Biochemist: The target is hydroxymyristoyl-ACP dehydratase from Rhodanobacteraceae, possibly just one domain of it: MNPVHAFTIDAGHPAFAGHFPGHPIAPGVLLLQHVADALRAVAGERMTGVPEAKFIQPLLPGESASVTLAGGEGRWKFTVARGSDVLVRGSVTGSAA

The starting binder is an antibody Fv: VH: EVQLVQSGAEVKKPGSSVKVSCKASGYTFSDSAISWVRQAPGQGLEWMGVIYLGVGFTNYAQKFQGRVTITADESTSTAYMELSSLRSEDTAVYYCARESTRSGLSLDYWGQGTLVTVSS VL: NFMLTQPHSVSESPGKTVTISCTRSSGSIGGNPVQWYQQRPGSAPTTVIYEWNKRPSGVPDRFSGSIDSSSNSASLTISGLKTEDEADYYCQSSNMLFNIAVFGGGTKLTVL

Computed backbone of the complex, before any changes:
């Protein structure tokens, strides 16, 4: 079982803050920030790059997702999922923090 | 005061490359994103790509994938756009612009533009 | 990718109101923030509306933005038109999922 780092997109997050006439979705880049947080929490590494990211489905404000990491030694594959639904997958590079 | 100052005009031959610089000042460069947008003479604005400095992520419009490279040097607060295999239709003014937030590529400050002319 | 469609030109008299439309071909206008940029000849664009309907500091309140989810479109409305409003106007939106931006084709506003 690979490490899992759960997170929720707070509806009050700056990407969603304020009065909007629409219902904004989370930017895909915001999900990459959570991958960086997971890498730090799980492996003690600072994310240094994103060689590959495939964005598949959006995450809406208030929804929860999880980051799964596999690999090590500065080279990691990642998946961001909402339950069984994959939202983003790819690879990242890291270095010791 | 936020400013984005770009390198000067360039004249290039077809098949060559150009690298335009964009020096940022007046804000924390490392927490930002910089987009590149071009405008051919008499034409509209065309988004080329973005660099997100905080996460080290770069993304390109499909049209330019494989020909454009966007980079940055945090020590000099400077973003770069390099376009290769130049053609006459690449003649345009090239702008850098800062994303104001991470909420939808809202471009709040623009550089003055750099004219790149591709002619034989 | 998606397209944003604007009328090529609009015109109206000083003191009147004009509305410039921006129709999105795919993906939700409401899920992906819309910006409006003004460009005068020989100048870089400047933002007049961001995040569908917000004005940057210094932009007069006669500039307003709105969306219509049923037609998947955004609108820039300029009331109390002044001759200085004569410019090209571009809508811009994004695909938030893929982190890409797209500009509309632009609208030339003539103030007669």
């Amino acid at each position: 079982m690979n490490p899992v780092h759960a997170f929720t997109i707070d509806a009050g997050h700056p990407a969603f803050a304020g009065h909007f006439p629409g219902h904004p979705i989370a930017p895909g880049v915001l999900l990459l920030q959570h991958v960086a947080d997971a890498l730090r929490a799980v492996a003690g590494e600072r994310m240094t790059g994103v060689p590959e990211a495939k964005f598949i489905q959006p995450l809406l404000p208030g929804e929860s997702a999880s980051v799964t990491l596999a690999g090590g030694e500065g080279r990691w594959k990642f998946t961001v999922a909402r339950g069984s639904d994959v939202l983003v997958r790819g690879s990242v590079t890291g270095s010791a923090a | 005061e936020v400013q984005l100052v770009q390198s000067g005009a360039e004249v290039k031959k077809p098949g060559s490359s150009v690298k335009v610089s964009c020096k940022a000042s007046g804000y924390t460069f490392s927490d930002s994103a910089i987009s590149w947008v071009r405008q051919a003479p008499g034409q509209g604005l065309e988004w080329m790509g973005v660099i997100y400095l905080g996460v080290g992520f770069t993304n390109y419009a499909q049209k330019f994938q494989g020909r454009v490279t966007i980079t940055a040097d945090e020590s000099t607060s400077t973003a770069y756009m390099e376009l290769s295999s130049l053609r006459s239709e690449d003649t345009a003014v090239y702008y850098c612009a800062r994303e104001s937030t991470r909420s939808g590529l809202s471009l709040d400050y623009w550089g003055q533009g750099t004219l790149v002319t591709v002619s034989s | 990718n998606f397209m944003l469609t604007q009328p090529h030109s609009v015109s109206e008299s000083p003191g009147k109101t004009v509305t410039i439309s921006c129709t999105r071909s795919s993906g939700s206008i409401g899920g992906n923030p819309v910006q409006w940029y003004q460009q005068r000849p020989g100048s870089a664009p400047t933002t007049v509306i961001y995040e569908w309907n917000k004005r940057p500091s210094g932009v007069p309140d006669r500039f307003s933005g709105s969306i219509d989810s049923s037609s998947n479109s955004a609108s820039l409305t300029i009331s109390g038109l002044k001759t200085e409003d004569e410019a090209d106007y571009y809508c811009q939106s994004s695909n938030m999922l893929f982190n890409i931006a797209v500009f509309g084709g632009g609208t030339k506003l003539t103030v007669l």

Where does it sit?

Structural biologist: On a largely hydrophobic site that includes the target's F20–P27 loop, the helix beginning at G28, and the stretch from F55 to P58. Every structure and outcome here is computed, with no binding measured. Binder residues carry HC or LC, for heavy or light chain, and unlabelled residues are the target's. Numbering is sequential along each chain.

Biochemist: With HC S103T + LC M96Y, is binding tightened or loosened?

Structural biologist: Greatly loosened, by the look of the prediction. LC M96 lies against I25 and P27 and hydrogen-bonds to G28, backbone to backbone, while HC S103 has no steady contact. The mutant has no reliable pose. Tyrosine may fit poorly where flexible methionine lies, but neither replacement is tested alone.

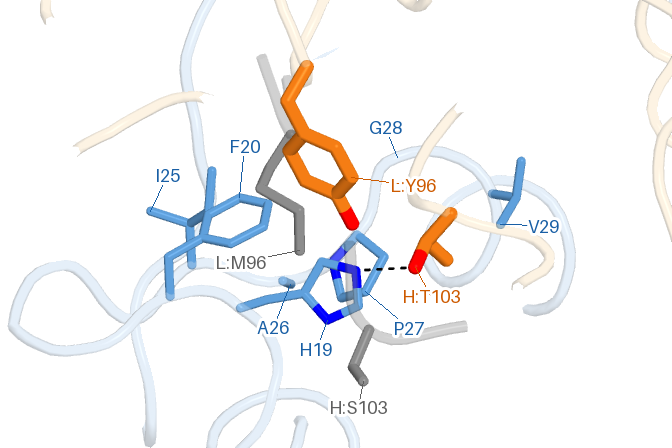
LC M96Y + HC S103T near target F20, I25, P27 and G28, with old side chains gray, new ones orange and target residues blue. Only one of the repeated predictions is pictured each time, with dashes for its possible hydrogen bonds; some don't hold up in repeat predictions, and the text doesn't count them.

Biochemist: Up, down, or flat: how does HC F57N + HC S103P affect binding?

Structural biologist: Far down, as modelled. HC F57 nestles among L32, V50 and F55, a greasy patch that polar asparagine probably suits badly. Proline could also distort CDR-H3, though the mutant's placement is too uncertain to tell.

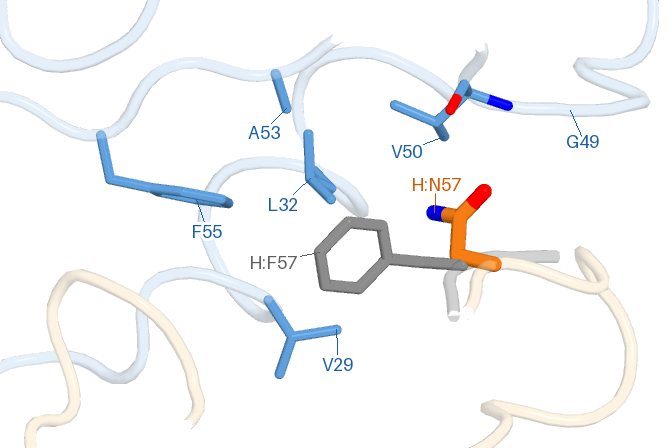
HC F57N, laid onto the earlier design's pose, near target L32, V50 and F55.

Biochemist: Does LC G31Y + LC M96Y improve recognition of the target?

Structural biologist: No, predicted recognition worsens sharply. Both original residues hydrogen-bond through their backbones, LC G31 to I25 and LC M96 to G28. Bulky rings might prevent that close approach, but no dependable pose emerges.

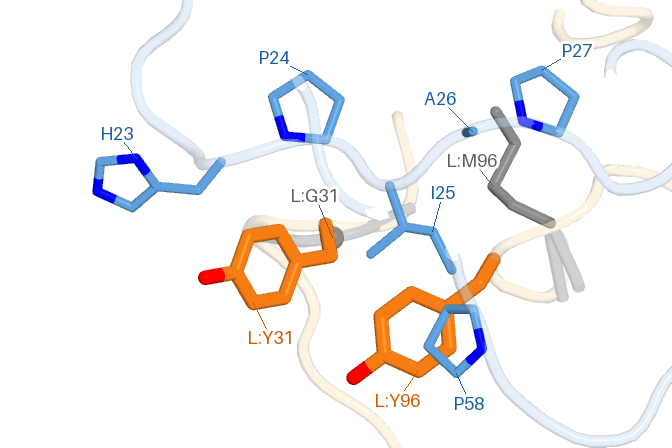
LC G31Y + LC M96Y, laid onto the earlier design's pose, near target H23, I25 and P27.

Biochemist: If LC G31I + LC L97V were built, would it beat the working design?

Structural biologist: Probably not; it is predicted to fall far short. LC L97 spans F55 through P58. The new contacts are unresolved, but valine may lack that reach, and isoleucine may crowd the backbone near I25.

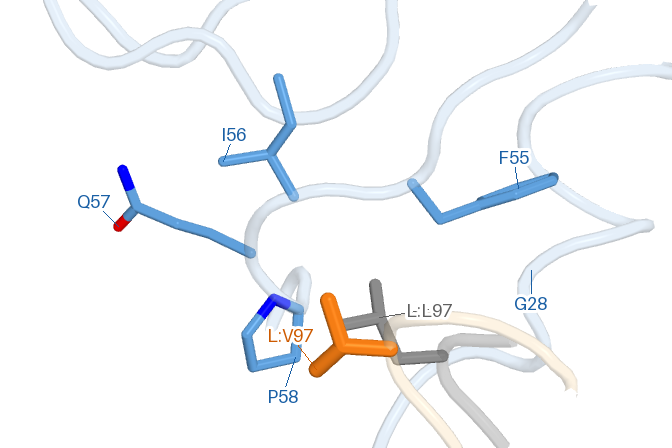
LC L97V beside target F55, I56, Q57 and P58.

Biochemist: Would HC V55L + LC M96W bind any differently?

Structural biologist: Yes, more weakly in the prediction. HC V55 rests against Q33 and M47, and LC M96 against I25 and P27. Both replacements add hydrophobic bulk, so fit may be the trouble, though the mutant cannot be placed with confidence.

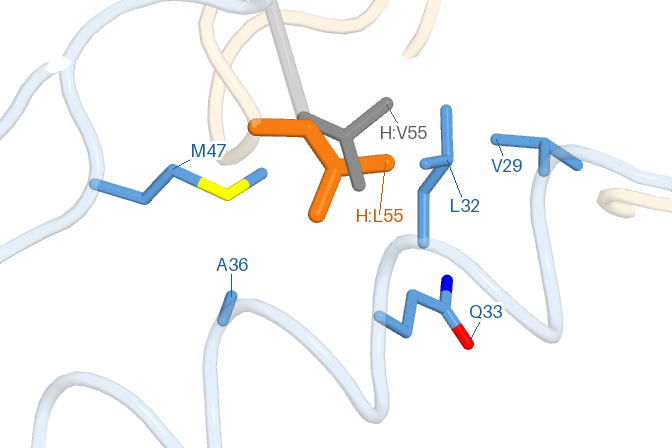
HC V55L near target L32, Q33 and M47.

Biochemist: Would one anticipate HC R102G + LC L97D binding less well?

Structural biologist: Yes, much weaker binding is expected. HC R102 only grazes A15, whereas LC L97 covers nonpolar surface at F55 and P58. Burying aspartate's charge there could be costly, an inference with no trustworthy pose to check it.

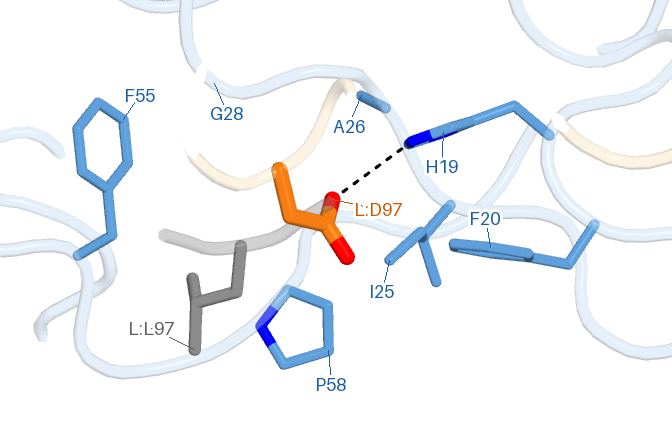
LC L97D with target I25, G28, F55 and P58.

Biochemist: Does LC M96Y + LC N99V tighten or loosen binding?

Structural biologist: It loosens predicted binding greatly, leaving the pose unsettled. LC N99 hydrogen-bonds to the backbone of G28 and V29, which valine's side chain cannot do, and tyrosine again replaces the methionine beside P27.

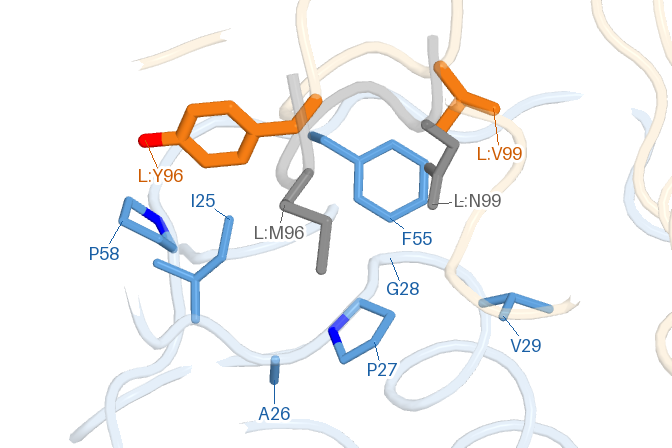
LC M96Y + LC N99V near target P27, G28 and V29.

Biochemist: Up, down, or flat for HC R102M + LC W52S?

Structural biologist: Steeply down, as computed. LC W52 covers F20, P21 and P24, a surface serine is probably too small to span, while HC R102 hardly reaches A15. Without a credible pose, I cannot divide the blame.

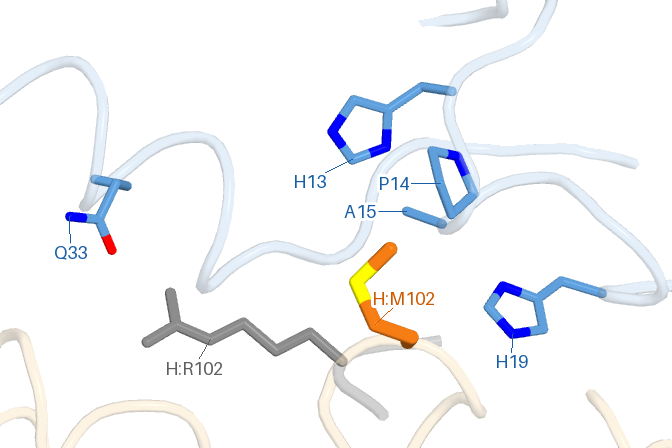
HC R102M near target P14, A15 and H19.

Biochemist: Does HC V55Y + LC G31F confer better recognition?

Structural biologist: No, modelled recognition is far worse. Rings replace a compact valine by Q33 and M47 and the glycine bonded to I25. Crowding is plausible, though the new arrangement is uncertain. The starting Fv remains the working design.

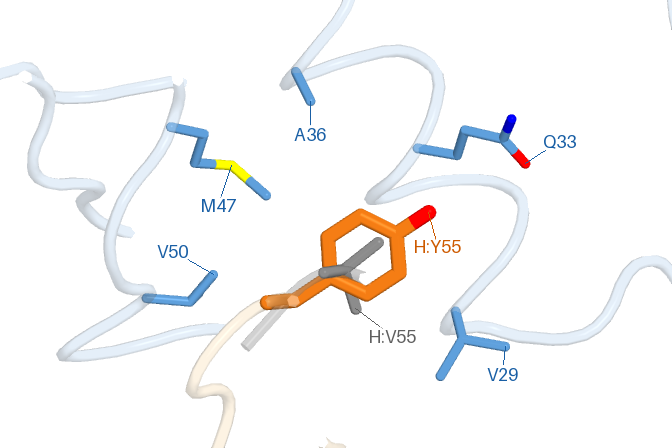
HC V55Y near target Q33, A36 and M47.

Biochemist: Assuming HC G56Y + LC L97F were built, would it beat that design?

Structural biologist: Most likely, yes, going by the prediction. HC G56 only brushes G49 and V50; tyrosine lies along M47, T48 and G49, with a backbone hydrogen bond to V50. LC F97 keeps leucine's partners and adds G28 and V88. Elsewhere, HC V55 gains L32 and HC F57 gains A53, while LC N99 eases off G28. Fuller coverage probably helps, and both replacements are carried forward.

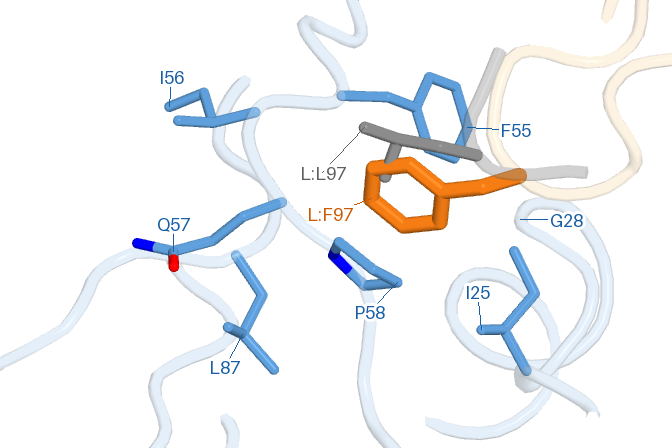
LC L97F among target G28, F55, I56, Q57 and P58.

Biochemist: Would HC G54T + HC G104Y leave it binding any differently?

Structural biologist: Yes, more strongly, as modelled. Neither glycine has a steady partner. HC T54 merely skims Q33, but HC Y104 settles against A15, P27 and V29. LC N99 leans on G28 again, and HC F57 loses A53. The ring covering nonpolar surface is the likelier contributor, though it isn't isolated. Both join the working design.

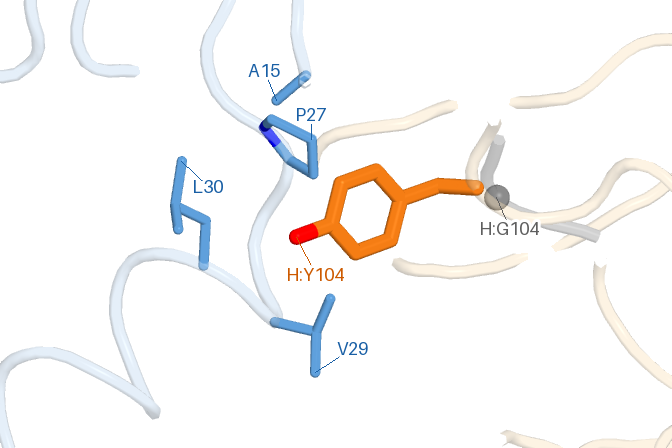
HC G104Y beside target A15, P27 and V29.

Biochemist: Should one anticipate weaker binding from HC Y56G + LC W52G?

Structural biologist: No, comparable binding is predicted. HC G56 gives up M47 through G49 but has the backbone bond to V50. LC W52, now against G18 and F20, becomes a glycine that scarcely meets F20. LC E51 picks up G18, while HC V55 loses L32 and LC F97 loses G28. The contacts don't explain why this costs so little. The working design stands.

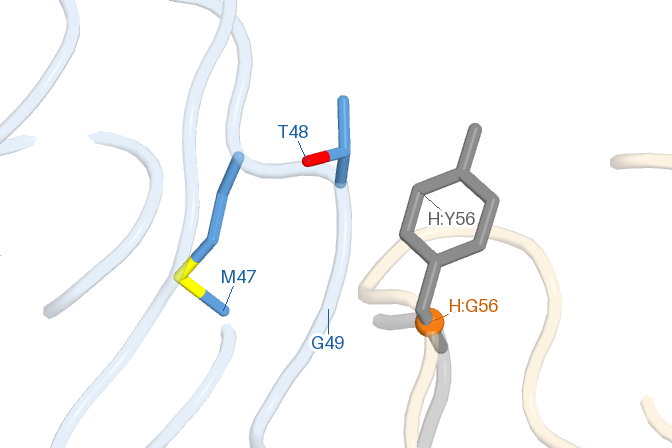
HC Y56G beside target M47, T48 and G49.

Biochemist: With HC Y56H + HC S103T, is binding tightened or loosened?

Structural biologist: Tightened, the prediction suggests. Histidine stays against T48 and G49 and trades tyrosine's packing at M47 for a hydrogen bond to its backbone. A smaller polar ring may suit that strand. HC T103, like the serine, has no steady partner, but could act indirectly, and LC P33 now meets F20. Both replacements are kept.

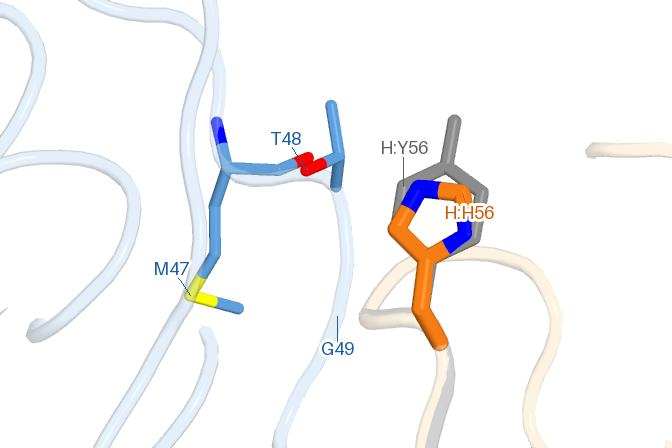
HC Y56H beside target M47, T48 and G49.

Biochemist: Is binding up, down, or flat with HC H56L + LC P33N?

Structural biologist: Down, as computed. Leucine retains only T48 and forfeits the bond to M47. Asparagine exchanges proline's nonpolar contact with F20 for glancing ones with G18 and H19. LC I67 gains F20, but LC W52 loses P21. Either replacement could be responsible, and neither is kept.

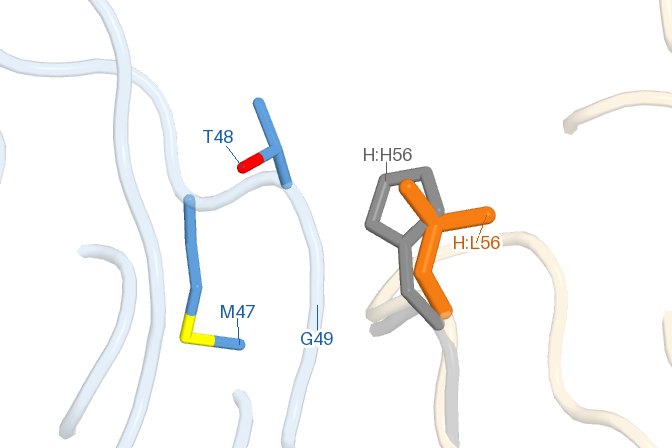
HC H56L beside target M47, T48 and G49.

Biochemist: Does HC F57L + LC G30V improve recognition?

Structural biologist: No, predicted recognition worsens greatly. Leucine still meets L32 and V50 but misses F55, suggesting that the ring's reach matters. LC G30 has a backbone hydrogen bond to G22, which valine reduces to a faint touch, and LC P33 loses F20. That loop may need glycine's flexibility.

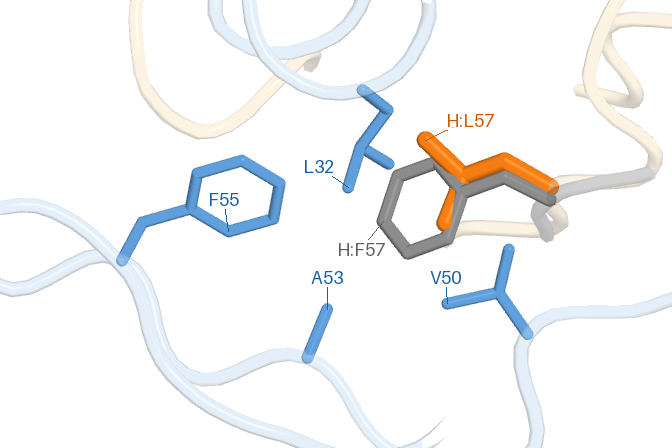
HC F57L near target L32, V50 and F55.

Biochemist: Which design is best overall?

Structural biologist: The one carrying HC G54T + HC G56H + HC S103T + HC G104Y + LC L97F. It has a confidently modelled interface and is predicted to bind far better than the start: VH: EVQLVQSGAEVKKPGSSVKVSCKASGYTFSDSAISWVRQAPGQGLEWMGVIYLTVHFTNYAQKFQGRVTITADESTSTAYMELSSLRSEDTAVYYCARESTRTYLSLDYWGQGTLVTVSS VL: NFMLTQPHSVSESPGKTVTISCTRSSGSIGGNPVQWYQQRPGSAPTTVIYEWNKRPSGVPDRFSGSIDSSSNSASLTISGLKTEDEADYYCQSSNMFFNIAVFGGGTKLTVL

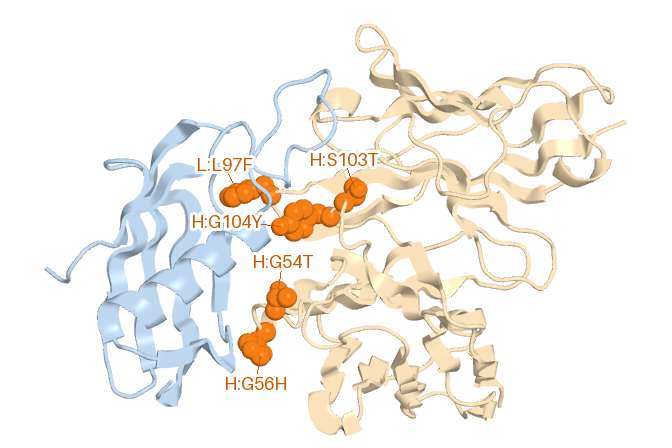
The whole final complex, with the target pale blue, the binder pale orange and side chains that differ from the start as orange spheres.

Biochemist: So what does this target want from a binder?

Structural biologist: The predictions favor aromatic rings on its nonpolar patches: HC F57 against L32, V50 and F55; LC F97 across F55 through P58 and V88; and HC Y104 over A15, P27 and V29. They also favor hydrogen bonds to the target's backbone, from HC H56 to M47, LC M96 to G28, LC N99 to V29 and LC G30 to G22. HC V55 and LC P33 supply compact nonpolar contacts. LC W52 is ambiguous, since one mutant lacking it falls far and another holds level.

Because the replacements come in pairs, each assignment is an inference. Still, the predictions favor keeping the glycines at LC 30 and LC 31 and the polar amide at LC 99, and avoiding aromatics at LC 96, extra bulk at HC 55, loss of the ring at HC 57, and short or charged side chains at LC 97.